Substitutions in a minibinder against a nucleotidyltransferase domain protein

The target was a polymerase beta nucleotidyltransferase domain-containing protein from Actinomycetota.

Target sequence: MTGVEPDLDPVFAAHDVAVAYLFGSRADGTARPDSDHDVAVLFAGAPSPVATELLAGDLAALLGTGVDVVDLARAGLELRGRVAESGRLLYSADEVARVRFEVDARMRWIEFRPVLEETTRSFLARVAREGLR

Starting binder: MEEAIEELEWLISEAFEMGKDLLRLFERIEESGDPDPDLVEFAEEAIERYLKLMERIEEARRRN

Here is the predicted structure of the unmutated complex.
Amino acid sequence: MTGVEPDLDPVFAAHDVAVAYLFGSRADGTARPDSDHDVAVLFAGAPSPVATELLAGDLAALLGTGVDVVDLARAGLELRGRVAESGRLLYSADEVARVRFEVDARMRWIEFRPVLEETTRSFLARVAREGLR
Amino acid sequence: MEEAIEELEWLISEAFEMGKDLLRLFERIEESGDPDPDLVEFAEEAIERYLKLMERIEEARRRN
Repeated sequence: MTGVEPDLDPVFAAHDVAVAYLFGSRADGTARPDSDHDVAVLFAGAPSPVATELLAGDLAALLGTGVDVVDLARAGLELRGRVAESGRLLYSADEVARVRFEVDARMRWIEFRPVLEETTRSFLARVAREGLR
Repeated sequence: MEEAIEELEWLISEAFEMGKDLLRLFERIEESGDPDPDLVEFAEEAIERYLKLMERIEEARRRN
């Protein structure tokens, strides 16, 4: 068995994926050899209800591990932000979609941060004590 | 205190990366001869949100 990673591009293309990222432990280098692959995707069109399951199966067959696929259009704030921040790009067939996603996800994730929210809370606390001026 | 400073340093780094992302977005729009109106609107709104974000980060820096 060689150590060469298989080419995943044909699988992403066959599943009408616009952009795909690796995230989780394999993206940050902490994974064990038998760890699952965590893959986040943006589909180019309107995916079927089972699209992530079908894609996960095809990826798993090539990778030899379990694969979890998350549709970024349906993901929550934190996952979208972490993928934009530190996900490893696996595939892109639509660079506009990629940049649009990364800008939006990163911005929303930054805006959610507690230190910024603390500043807003401090402002509102002052208004409650002193009123608007 | 040290955690808030580390968080702010992270936020500044991410804001720098956001600025680069926005430049790439505007480059894509400029290269298009007939850009999608929804993409142009997104880019204009993203700049406004980015500037407001930078103000919030600066305010947080002054507190810490």

All structures and binding effects here were predicted by computation, not measured.

1. The model said R56Y left the interface about as strong as in the starting design, which remained the template (the best design so far). Arg56, in the binder's second helix, had rested against target Leu116. The variant could not be placed reliably, so its contacts offered no explanation.

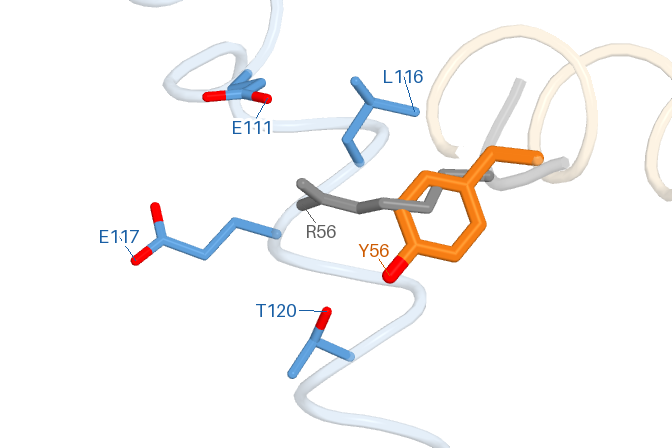
R56Y laid onto the earlier pose, with the old side chain gray, the new one orange and target Glu111, Leu116, Glu117 and Thr120 blue. These views use one predicted model apiece and draw its polar contacts as dashes; the description keeps to bonds found in a majority of the models.

2. With R63M in place, the target was predicted to be engaged about as well as by the template. At the end of helix 2, Arg63 had grazed target Thr119 and Ser122, whereas methionine settled against Thr119. That contact was perhaps too peripheral to matter, and Arg63 stayed.

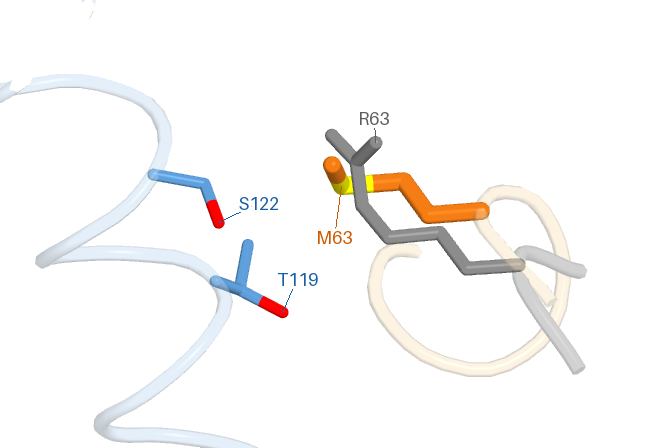
R63M beside target Thr119 and Ser122.

3. Binding was computed for F42L, and the substitution hurt. Phe42 in helix 2 had lain across target Arg100, Val103 and Asp104. No dependable pose emerged for the variant, but the smaller leucine probably covered less of that helical surface. Phe42 was retained.

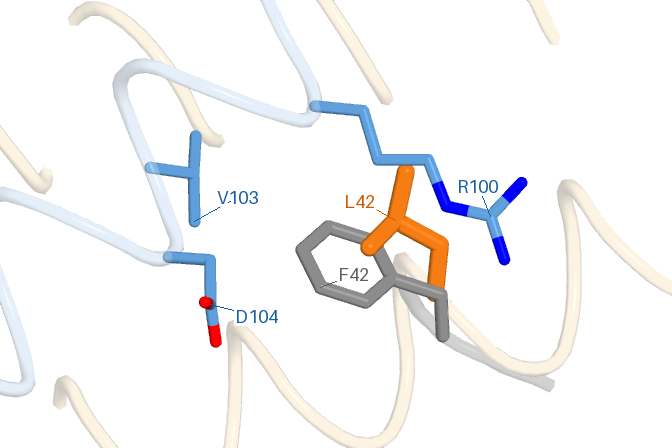
F42L overlaid on the earlier pose, with target Arg100, Val103 and Asp104.

4. According to the model, E14A/L22P weakened the interface, and the pair was dropped. In helix 1, Glu14 had formed a salt bridge with target Arg106, and Leu22 had touched target Val103. Alanine cannot form that bridge and proline tends to break helices, so either could have been responsible. The variant's placement was uncertain.

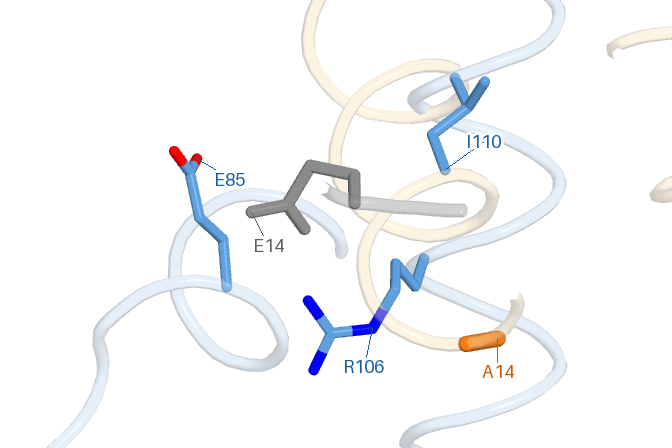
E14A overlaid on the earlier pose, with target Glu85, Arg106 and Ile110.

5. With A46F, predicted engagement was worse than with the template. Ala46 in helix 2 had only brushed target Val103 and Met107. The variant had no trustworthy pose, though the gap may simply have been too narrow for an aromatic ring. Alanine stayed.

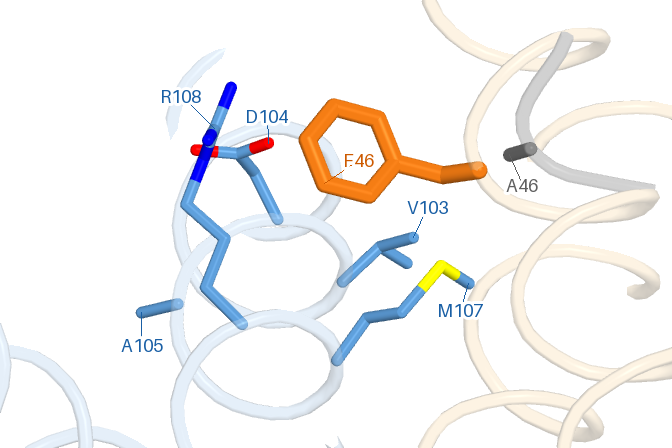
A46F laid onto the earlier pose, near target Val103, Asp104 and Met107.

6. Binding was evaluated for E14Q, which was predicted to help. Glu14 had paired with target Arg106 but also sat near the negative charge of target Glu85. Glutamine hydrogen-bonded to Arg106 and still touched target Ile110, so it probably relieved repulsion while keeping a polar link. The binder shifted, giving up some packing against target Val103, Val115 and Leu116. This variant became the template.

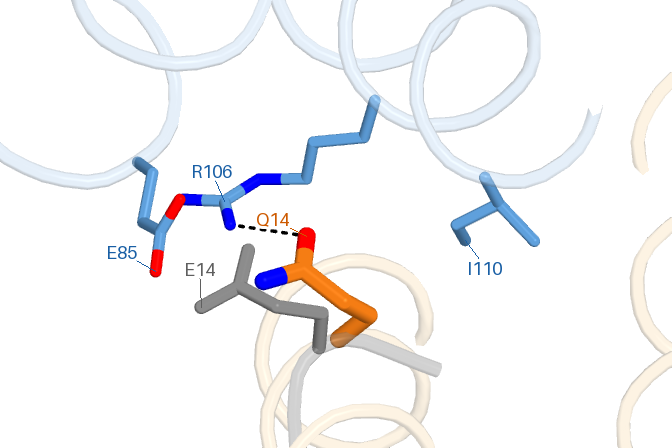
E14Q among target Glu85, Arg106 and Ile110.

7. The model said L25A/R56V greatly weakened the interface, so neither was kept. Leu25 in helix 1 had leaned on target Val99, while binder Arg56 had only skimmed target Ile110 and Pro114. Lost packing or valine's poor fit to a helix may have contributed, but the pose was unreliable and this trial could not separate them.

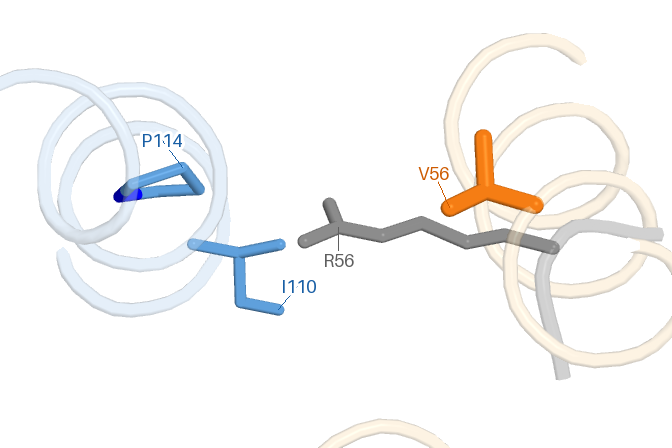
R56V laid onto the earlier pose, near target Ile110 and Pro114.

8. With F42L introduced into the Gln14 template, the target was predicted to be engaged far worse. Phe42 had still covered target Arg100, Val103 and Asp104, and the leucine variant again could not be positioned with confidence. Losses in both backgrounds suggested that the ring's broad face mattered beyond mere hydrophobicity. The template stood.

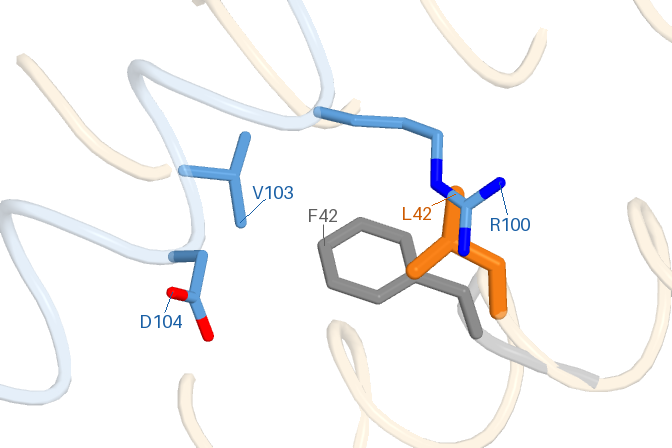
F42L superimposed on the earlier pose, beside target Arg100, Val103 and Asp104.

9. Binding was modelled for R28V, which helped and was carried forward. Late in helix 1, both the old arginine and the new valine contacted target Val96. A compact nonpolar side chain plausibly suited that partner better than a long charged one. The contacts alone did not explain the gain, especially as binder Leu22 lost its packing against target Val103.

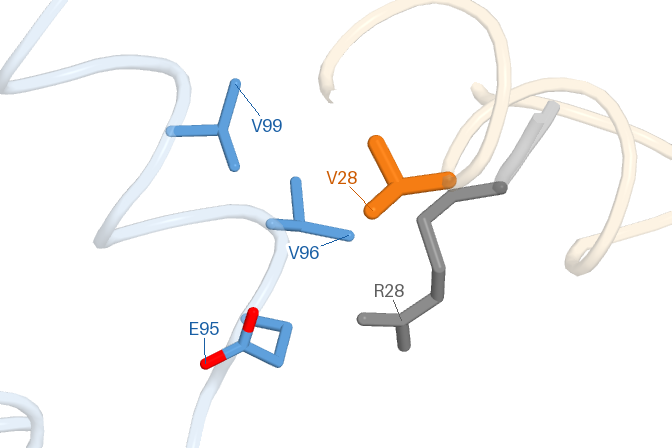
R28V near target Glu95, Val96 and Val99.

10. In the model, E7M strengthened the interface and joined the template. Glu7, early in helix 1, had sat close to target Glu117, another negative charge. Methionine instead lay against target Arg113, Pro114 and Glu117. It likely removed a repulsion while covering the proline ring and the carbon stems of the charged residues.

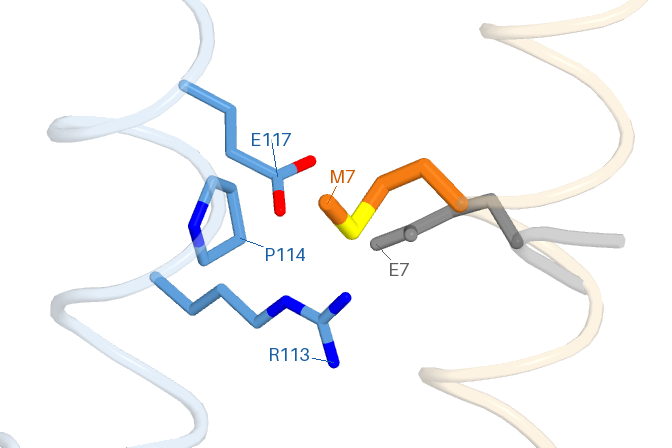
E7M beside target Arg113, Pro114 and Glu117.

11. With Q14V in place, computed engagement fell far below the template's. Gln14 had been hydrogen-bonding to target Glu85 and Arg106. Valine merely touched target Arg106 and Ile110, and binder Arg49 lost its salt bridge to target Glu111. A short, branched side chain probably could not span this site, and glutamine stayed.

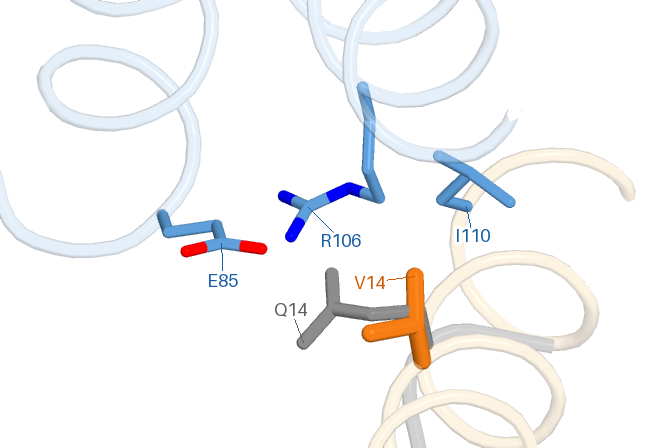
Q14V among target Glu85, Arg106 and Ile110.

12. Binding was evaluated for M7F, which was predicted to hurt. Phenylalanine kept the contact with target Pro114 but not those with Arg113 and Glu117, and binder Gln14 lost its hydrogen bond to target Glu85. The rigid ring seemed to follow this surface less well than the flexible methionine, which was retained.

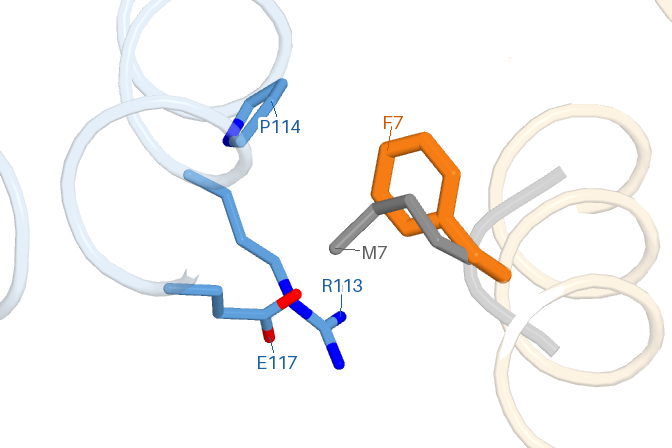
M7F beside target Arg113, Pro114 and Glu117.

13. The model said M18L/S32Q/M54L strengthened the interface, and all three entered the template. In helix 1, Leu18 met target Val103, Arg106 and Met107 as methionine had, and Gln32 just reached target Val96 where serine had made no steady contact. Position 54 in helix 2 had no lasting target contact before or after. Binder Ala46 now nestled against target Met107, hinting at a snugger fit, but no single substitution could be credited.

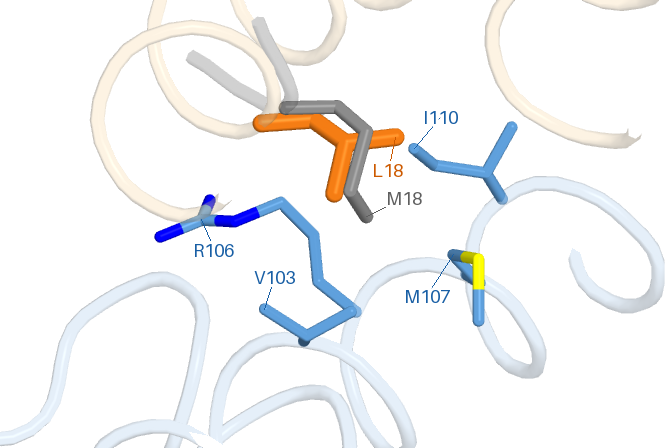
M18L with target Val103, Arg106, Met107 and Ile110.

14. With R49F, the target was expected to be engaged about as well as by the template. Arg49 in helix 2 had touched target Met107 and bridged to Glu111, though near the like charge of Arg108. Phenylalanine lay against target Met107, Ile110 and Glu111, while binder Glu3 lost its salt bridge to target Arg121. Added packing may have offset the lost charge pairs. Arg49 stayed.

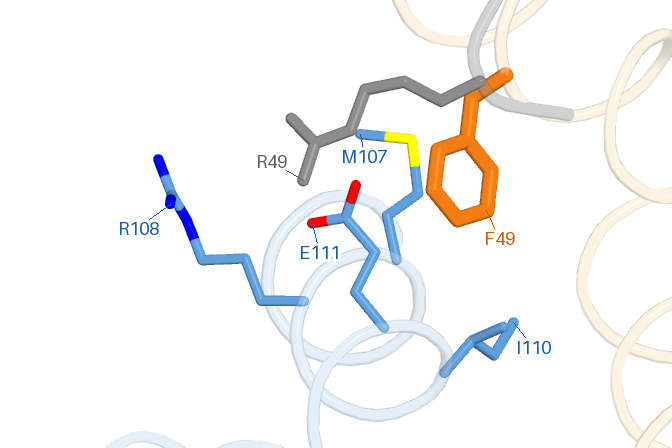
R49F near target Met107, Arg108, Ile110 and Glu111.

15. Binding was computed for Q14Y/L39F/R56L, which hurt it badly. Tyr14 hydrogen-bonded to the backbone of target Arg106 and reached Trp109. Phe39 in helix 2 added target Val99 to its Val96 contact, and Leu56 met target Arg121 and Leu124. The binder shifted, however, and its Glu3, Met7 and Trp10 lost links to target Arg121, Pro114 and Glu85, respectively. The new contacts apparently did not compensate. No one substitution could be blamed, and the set was discarded.

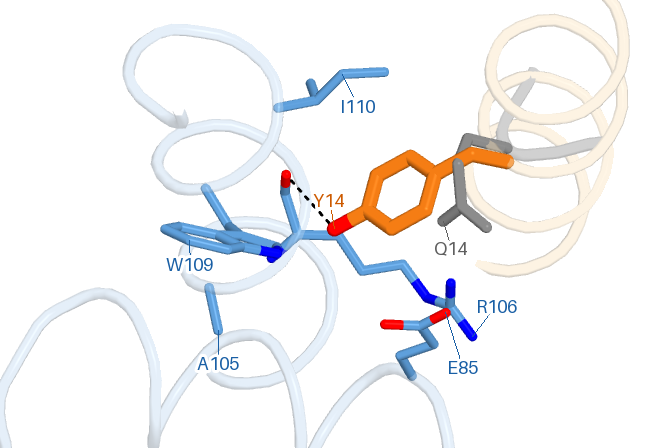
Q14Y with the old binder laid onto the new pose, near target Glu85, Arg106, Trp109 and Ile110.

16. According to the model, Q14M left the interface about equally strong. Methionine gave up the hydrogen bond to target Arg106 but lay along Glu85, Arg106 and Ile110. Set beside glutamate and valine, this suggested that a long, flexible, uncharged side chain mattered more here than hydrogen bonding. The template kept Gln14.

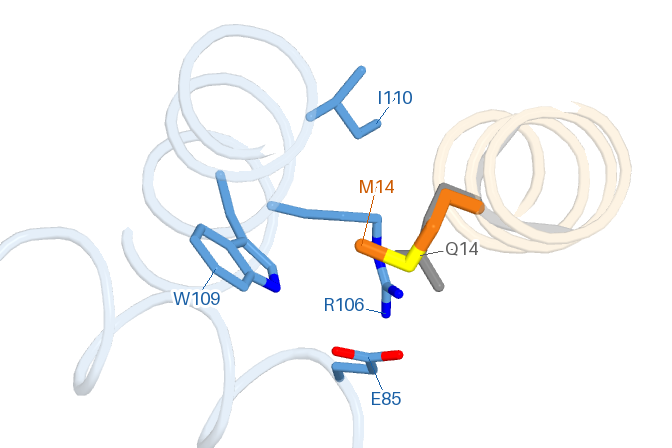
Q14M among target Glu85, Arg106, Trp109 and Ile110.

17. With L22I/L53I in place, the target was predicted to be engaged better than by the template, and both were adopted. Ile22 pressed against target Val103, which leucine had only grazed, and Ile53 in helix 2 added target Glu111 to its Ile110 contact. Binder Leu18 traded target Arg106 for Ile110, and binder Met7 regained target Arg113 and Glu117. Isoleucine matches leucine in size, so shape was the likely cause, though neither substitution was tested alone.

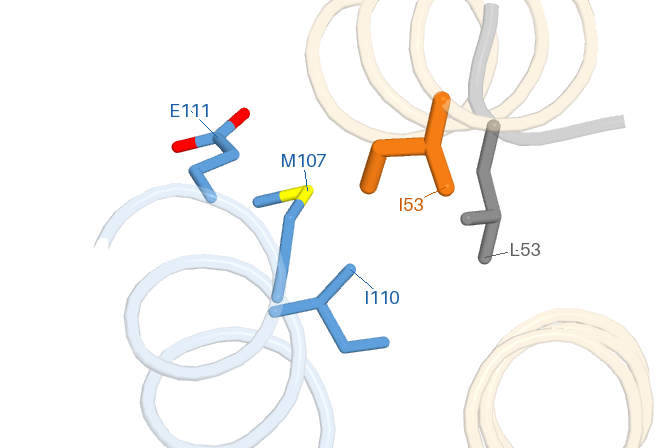
L53I beside target Met107, Ile110 and Glu111.

18. Binding was modelled for L25A, which neither helped nor hurt. Alanine still touched target Val99 but no longer reached Val103, and binder Arg24 lost its salt bridge to target Glu95. This tolerance cast suspicion on R56V or the combination in trial 7, although the template had changed since then. Leu25 stayed.

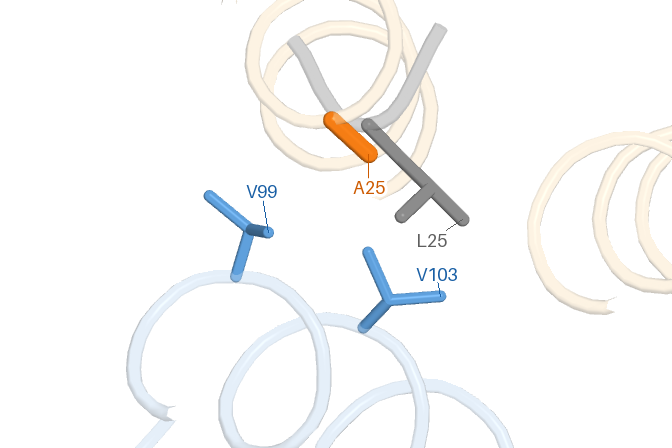
L25A near target Val99 and Val103.

19. The model said E17A left the interface intact. In helix 1, glutamate and alanine both rested against target Arg106. Glu17 had made no salt bridge there, so its charge probably contributed little. The template was unchanged.

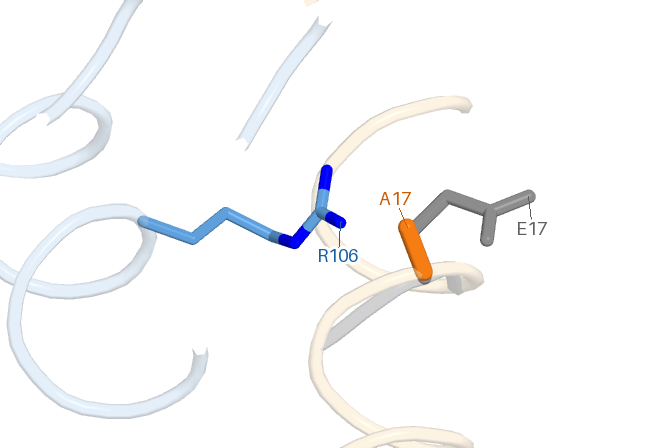
E17A beside target Arg106.

The best design came from trial 17 and carried E7M/E14Q/M18L/L22I/R28V/S32Q/L53I/M54L. It was predicted to bind far better than the start, with a confidently modelled interface.

Final binder: MEEAIEMLEWLISQAFELGKDILRLFEVIEEQGDPDPDLVEFAEEAIERYLKILERIEEARRRN

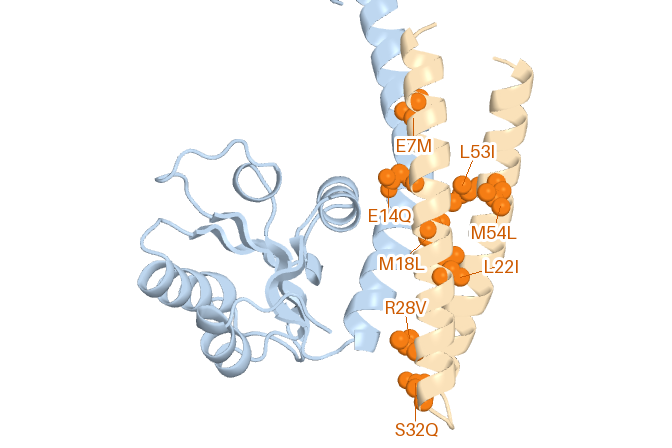
The whole final complex, with the target pale blue, the binder pale orange and side chains that differ from the start as orange spheres.

The predictions favored a largely nonpolar binder face along target Val96, Val99, Val103, Met107 and Ile110. Binder Leu18, Ile22, Leu25, Leu39, Phe42, Ala46 and Ile53 supplied it, with an aromatic ring preferred at 42, a small residue at 46 and valine over arginine at nearby 28. Near target Glu117 and Glu85, they favored long, flexible, uncharged side chains: methionine at binder position 7 and glutamine or methionine at 14. Binder Trp10 hydrogen-bonded to target Glu85 and lay against Trp109, Ile110 and Arg113, while binder Glu3, Asp21 and Arg24 formed salt bridges, but none of these was varied.

Binder positions 17, 25, 49 and 63 tolerated the single substitutions tried, as did 56. The predictions argued against glutamate at 7 or 14, valine at 14, phenylalanine at 7 or 46, and leucine at 42. Proline at 22 and tyrosine at 14 were also suspect, though each appeared only alongside other substitutions.